The target is a HicB-like antitoxin domain-containing protein from Clostridia.

Target sequence: MYKENYDFPAIIINHSSDDYEIRIYDFKEVTVYDDNLDDCYSAIQEALEGEIYKYICLNKEIPKATSIEEISLDYNQTVFNIKINTEEAIKKSKRLGVIVPKEL

Starting nanobody, numbered sequentially along the chain: QVQLVESGGGMVQPGGSLRLSCAASGFTIRKDFMSWVRRAPGKGPEWVSTIWRGSPRADYADSVKGRFTISRDNAKNTLYLQMNSLKPEDTALYYCAKIDLSGDDADWYWGQGTQVTVSS

All structures and binding changes here are computational predictions, unconfirmed by measurement.

## Mutant 1: W108I

Will W108I let the binder engage the target more strongly? The tryptophan, in CDR3, rests against target I99 and P101.

No, predicted binding is about as strong, so the starting design stays. Isoleucine finds no lasting contact, which suggests that the tryptophan's contacts contribute little.

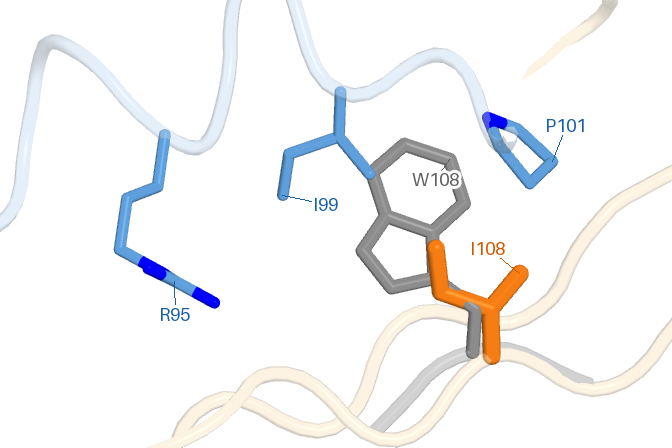
W108I near target R95, I99 and P101, with the old side chain gray, the new one orange and target residues blue. Here and below, any dashes link polar atoms that lie close in one sampled model; the description keeps to bonds found in a majority of the models.

## Mutant 2: S55F

Should S55F be avoided? This CDR2 serine just grazes target T31 and V32.

Yes, predicted binding drops sharply. The binder can no longer be placed reliably, perhaps because a bulky ring has no room beside that target strand.

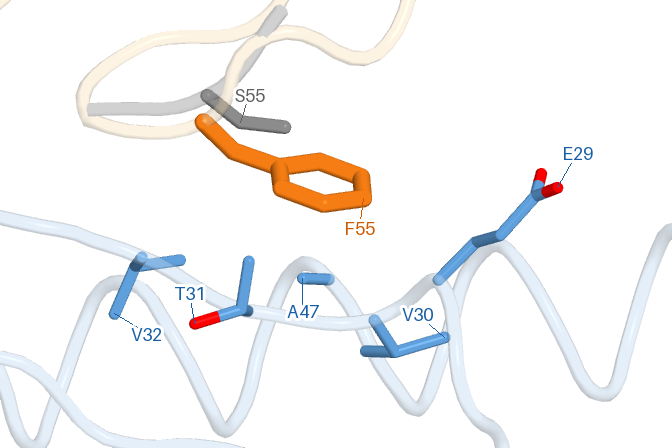
S55F beside target E29, V30, T31, V32 and A47.

## Mutant 3: K31S

Would K31S be a step backward? The CDR1 lysine forms salt bridges with target D34, D35 and D39.

Yes, modelled binding worsens greatly, and no clear binding mode emerges. A short, neutral serine probably cannot replace a positive charge reaching into this acidic cluster.

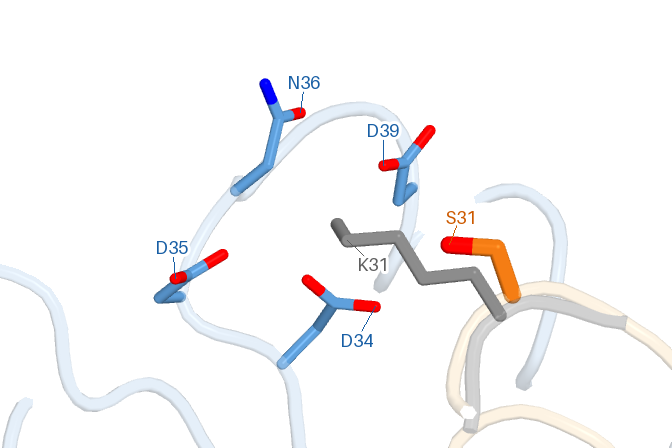
K31S near target D34, D35, N36 and D39.

## Mutant 4: K31Y/G54V/D105K

If we introduce K31Y/G54V/D105K, should we expect improvement? Binder K31 pairs with the acidic cluster, G54 shares a backbone hydrogen bond with target Y33, and D105 in CDR3 brushes target R95.

No, expect a steep decline, with the complex left uncertain. The lost salt bridges are a likely cause, and valine may crowd the backbone pairing, but the effects cannot be separated.

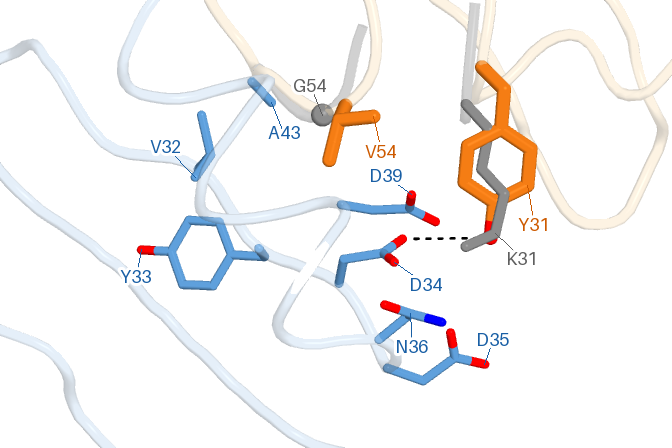
K31Y and G54V near target Y33, D34, D35 and D39.

## Mutant 5: R53Q/D105Q

Will R53Q/D105Q strengthen the binder's hold? In CDR2, R53 lies against target S42 and A43, hydrogen bonds to that serine and forms a salt bridge with target E46. Binder D105 only skims target R95.

No, the predicted hold is far weaker, with no dependable placement. Losing arginine's charge and reach seems the likelier cause, though neither mutation is tested alone.

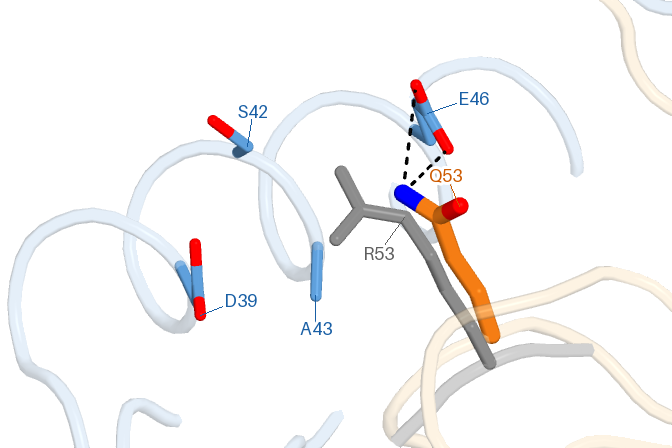
R53Q facing target D39, S42, A43 and E46.

## Mutant 6: T50Y/R57N

Should the CDR2 pair T50Y/R57N be avoided? Binder T50 grazes target L96, while R57 leans on target G50, hydrogen bonds to its backbone and forms a salt bridge with target E51.

Yes, predicted binding drops. The structure is too uncertain to show why: tyrosine may be too large, or asparagine a poor substitute.

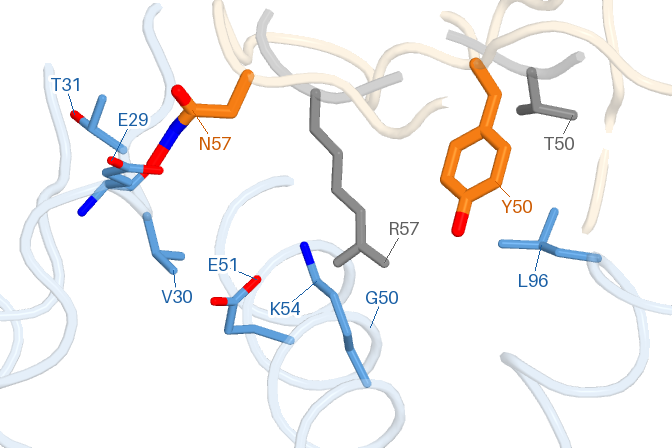
T50Y/R57N near target G50, E51, K54 and L96.

## Mutant 7: K31L/S55Y/D104G

Would K31L/S55Y/D104G set the binder back? K31 bridges to the target's aspartates, S55 brushes target T31 and V32, and D104 in CDR3 lightly meets target R95.

Yes, computed binding is much worse, and no convincing complex forms. This mutant both removes the lysine and puts a ring at position 55, two kinds of change already harmful alone.

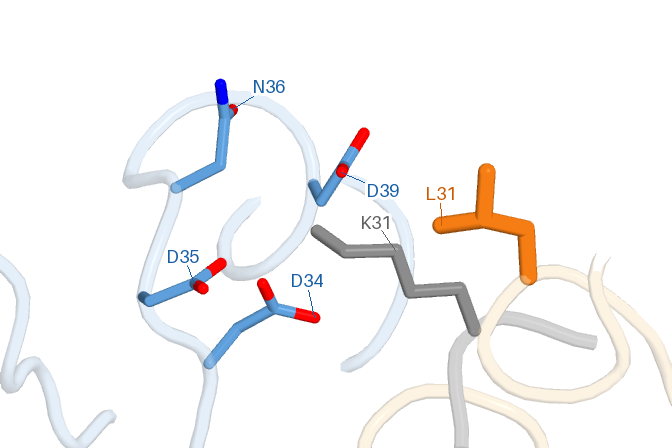
K31L near target D34, D35, N36 and D39.

## Mutant 8: R57L

If we introduce R57L, should the binder improve? The arginine holds target G50 through packing and a backbone hydrogen bond, and target E51 through a salt bridge.

Yes, improvement is expected, and this becomes the best design so far. Leucine only skims target E29, A47 and E51, but other residues gain: binder R30 settles against target D34, binder S55 hydrogen bonds to the backbone of target T31, and binder D59 meets target K54. Removing the long arginine may let the loops seat better.

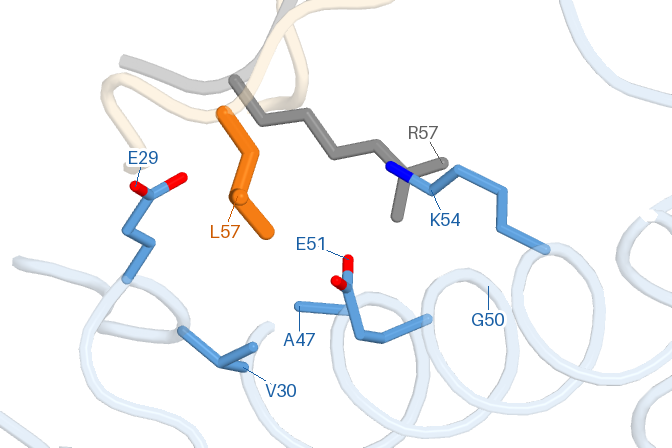
R57L near target E29, A47, G50 and E51.

## Mutant 9: R30H/F33M/W108R

Will R30H/F33M/W108R engage the target more strongly? In CDR1, R30 touches target D34 and forms a salt bridge with target D35, while F33 rests on target E46 and L96. Binder W108 lies against target P101.

Yes, predicted binding is stronger, and all three mutations carry forward. Histidine hydrogen bonds to the backbone of target Y33, methionine stays on target L96, and arginine grazes target L96 and G97. Binder R53 adds a hydrogen bond to the backbone of target S42. These new bonds may help, but no single mutation can take the credit.

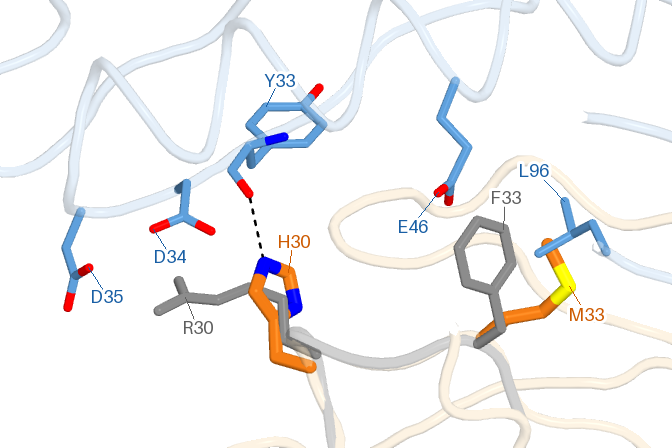
R30H and F33M with target Y33, D34, D35, E46 and L96.

## Mutant 10: P56G

Is P56G one to avoid? This CDR2 proline sits against target T31 and Y33.

Yes, predicted binding falls. Glycine keeps no stable contact, and binder K65 loses its hydrogen bond to the backbone of target E103, although binder R108 gains one to that of target R95. Proline probably supplies both packing surface and loop stiffness.

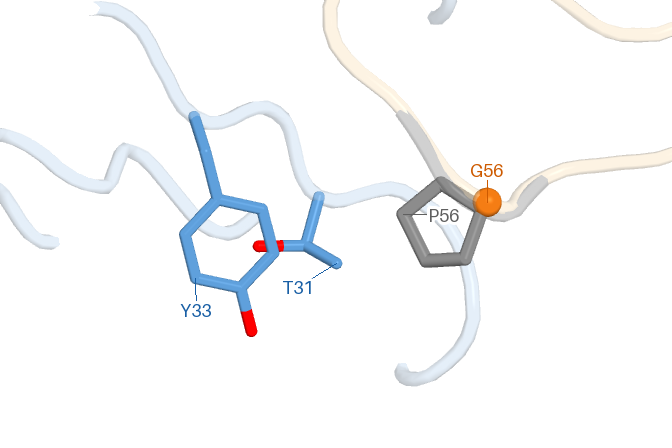
P56G beside target T31 and Y33.

## Mutant 11: D59K/L101M

Would D59K/L101M be a step backward? In CDR2, D59 forms a salt bridge with target K54 but sits near the like charge of target E51. In CDR3, L101 rests on target R95 and L96, with a backbone hydrogen bond to the former.

Yes, modelled binding worsens. Lysine pairs with target E51 but now neighbors target K54, apparently trading one repulsion for another. Methionine extends the packing to target K92, but the backbone bond is lost. Either mutation could be responsible.

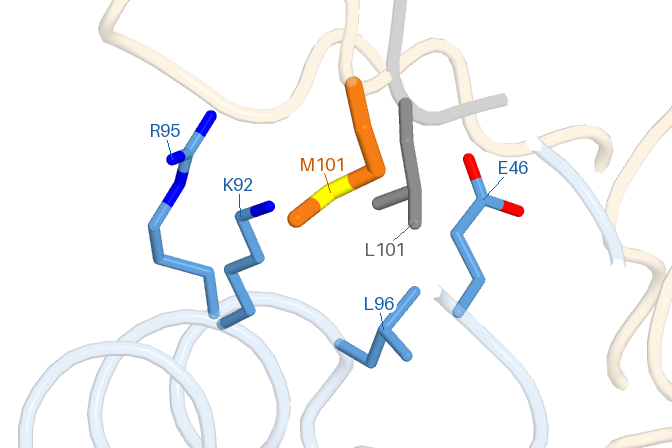
L101M near target E46, K92, R95 and L96.

## Mutant 12: W52E

Should we expect W52E to improve the binder? This CDR2 tryptophan covers target E46, A47, G50 and V98.

No, expect a large decline. The binder shifts, and the glutamate ends up near target E46. Exchanging broad packing for repulsion between negative charges is the likely cost.

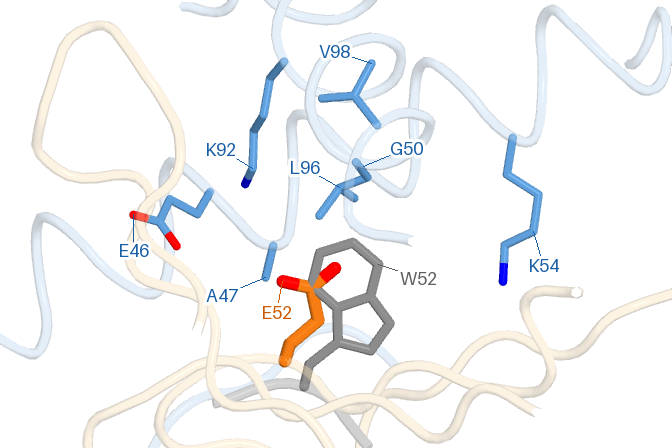
W52E near target E46, A47, G50 and V98.

## Mutant 13: W52Y

Will W52Y give a stronger grip? It replaces the same tryptophan, lying across target E46, A47, G50 and V98.

Yes, the predicted grip is stronger, making this the best design so far. Tyrosine rests only on target A47, while binder D62 gains contact with target P101 and binder R108 hydrogen bonds to the backbone of target R95. A smaller, uncharged ring may keep the useful packing while letting other regions settle.

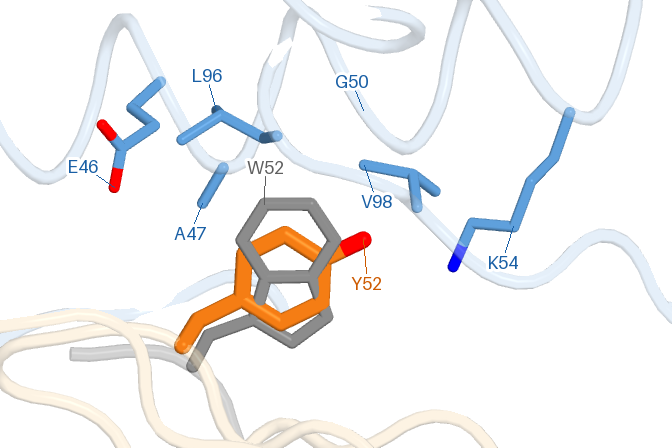
W52Y near target E46, A47, G50 and V98.

## Mutant 14: K31E

Should K31E be avoided? The lysine still forms salt bridges with target D34, D35 and D39.

Yes, predicted binding plunges, and the binder's position becomes uncertain. Glutamate cannot make those bridges and is probably repelled by the aspartates as well.

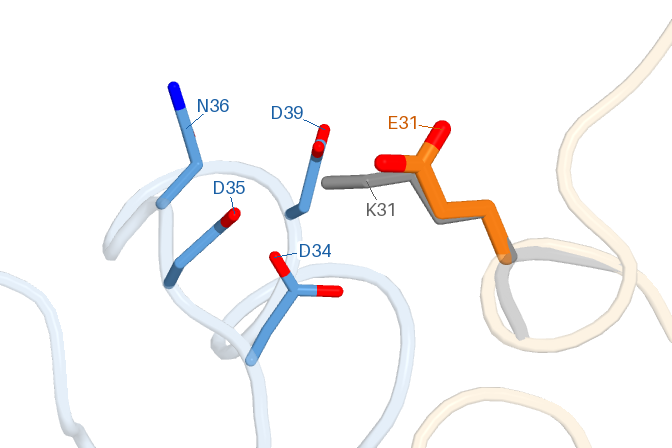
K31E laid onto the earlier design's pose, near target D34, D35, N36 and D39.

## Mutant 15: R53L

Would R53L lose ground? The arginine runs along target S42, A43 and E46, hydrogen bonding to the serine's side chain and backbone and pairing with the glutamate.

Yes, computed binding is far worse, with no trustworthy arrangement of the chains. Leucine offers neither charge nor side-chain hydrogen bonds, so hydrophobic bulk alone seems insufficient here.

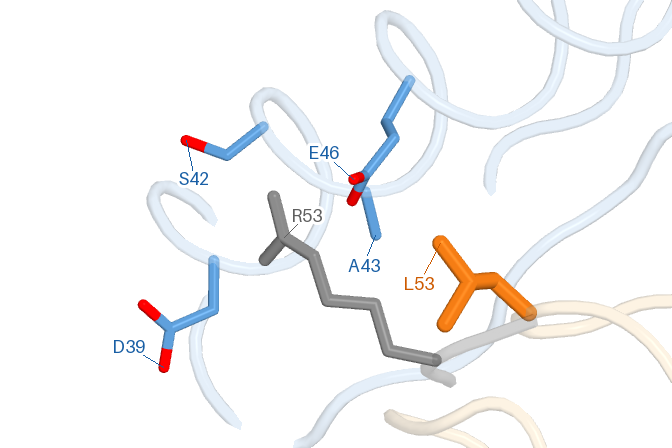
R53L facing target D39, S42, A43 and E46.

## Mutant 16: S102I/D107E

If we introduce S102I/D107E, should we expect a better binder? Neither CDR3 residue has a lasting target contact.

Yes, improvement is expected, and both mutations are kept. Isoleucine just reaches target R95, while glutamate still has no steady partner. Backbone hydrogen bonding with target R95 passes from binder D104 and R108 to binder D105. The loop may be rearranging, but the contacts do not clearly explain the gain.

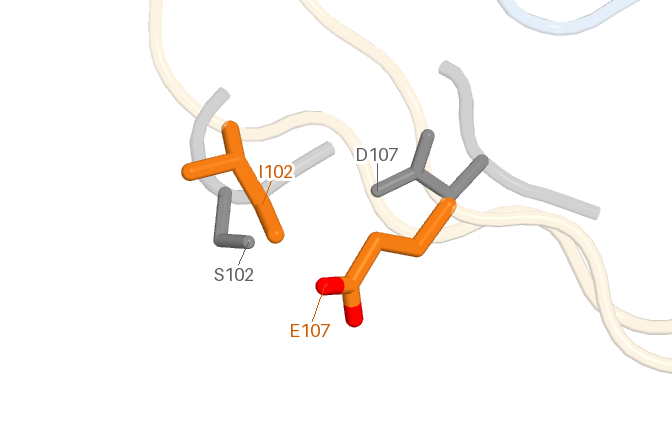
S102I/D107E, with no target residue close enough to draw.

## Mutant 17: S55R/D104Y

Will S55R/D104Y tighten the interaction? Binder S55 now hydrogen bonds to the backbone of target T31 and nestles against target V32, while D104 brushes target R95.

No, the predicted interaction is far weaker, and no reliable structure emerges. Crowding at position 55 would fit the earlier mutants, though D104Y may contribute.

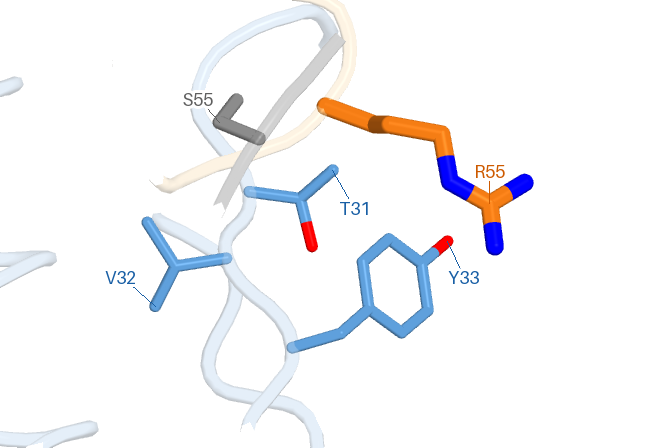
S55R laid onto the earlier design's pose, beside target T31, V32 and Y33.

## Mutant 18: T50Y/S55F

Should T50Y/S55F be avoided? Binder T50 lightly touches target I99, and S55 sits against target T31 and V32.

Yes, predicted binding drops steeply, leaving the binder without a clear placement. S55F alone is very damaging in the starting design and could account for this, so the effect of T50Y remains unresolved.

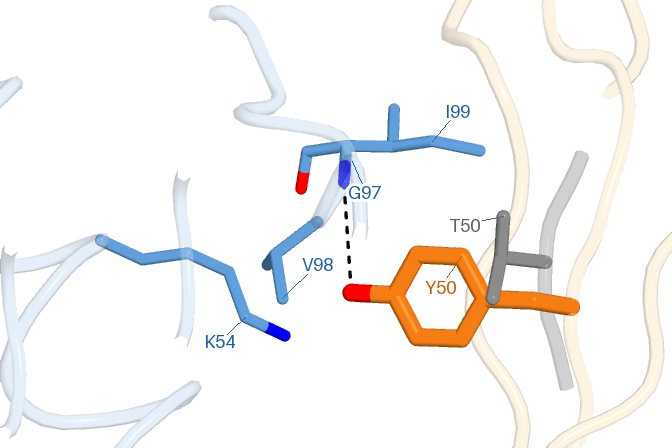
T50Y near target K54, G97, V98 and I99.

## What this target wants

The best design overall carries R30H/F33M/W52Y/R57L/S102I/D107E/W108R and is predicted to bind far better than the start, with a confidently modelled interface.

Final sequence: QVQLVESGGGMVQPGGSLRLSCAASGFTIHKDMMSWVRRAPGKGPEWVSTIYRGSPLADYADSVKGRFTISRDNAKNTLYLQMNSLKPEDTALYYCAKIDLIGDDAERYWGQGTQVTVSS

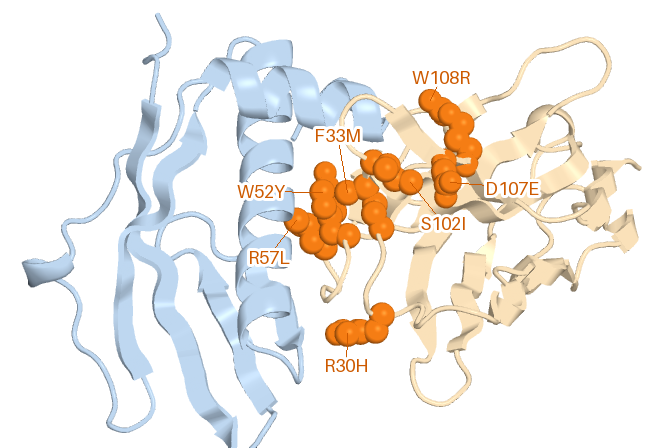
The final complex, with the target pale blue, the binder pale orange and side chains that differ from the start as orange spheres.

The predictions favor two positive anchors: binder K31 among target D34, D35 and D39, and binder R53 against target S42 and E46. Every mutant that replaces either fares far worse. Not every salt bridge is so valuable, since improved designs give up those of binder R30 and R57.

They also favor a compact CDR2 along the target strand from T31 to Y33, with binder G54 and S55 hydrogen bonding to its backbone and P56 adding packing. At binder position 52, an aromatic ring suits the target's helix, tyrosine more than tryptophan, and leucine beats arginine at position 57. Hydrophobic binder residues M33, I99 and L101 gather around target L96, while CDR3 makes backbone hydrogen bonds with target R95.

The predictions argue against removing or reversing the anchoring charges, putting a bulky side chain at binder position 55, trading P56 for glycine, or placing an acid at position 52 beside target E46.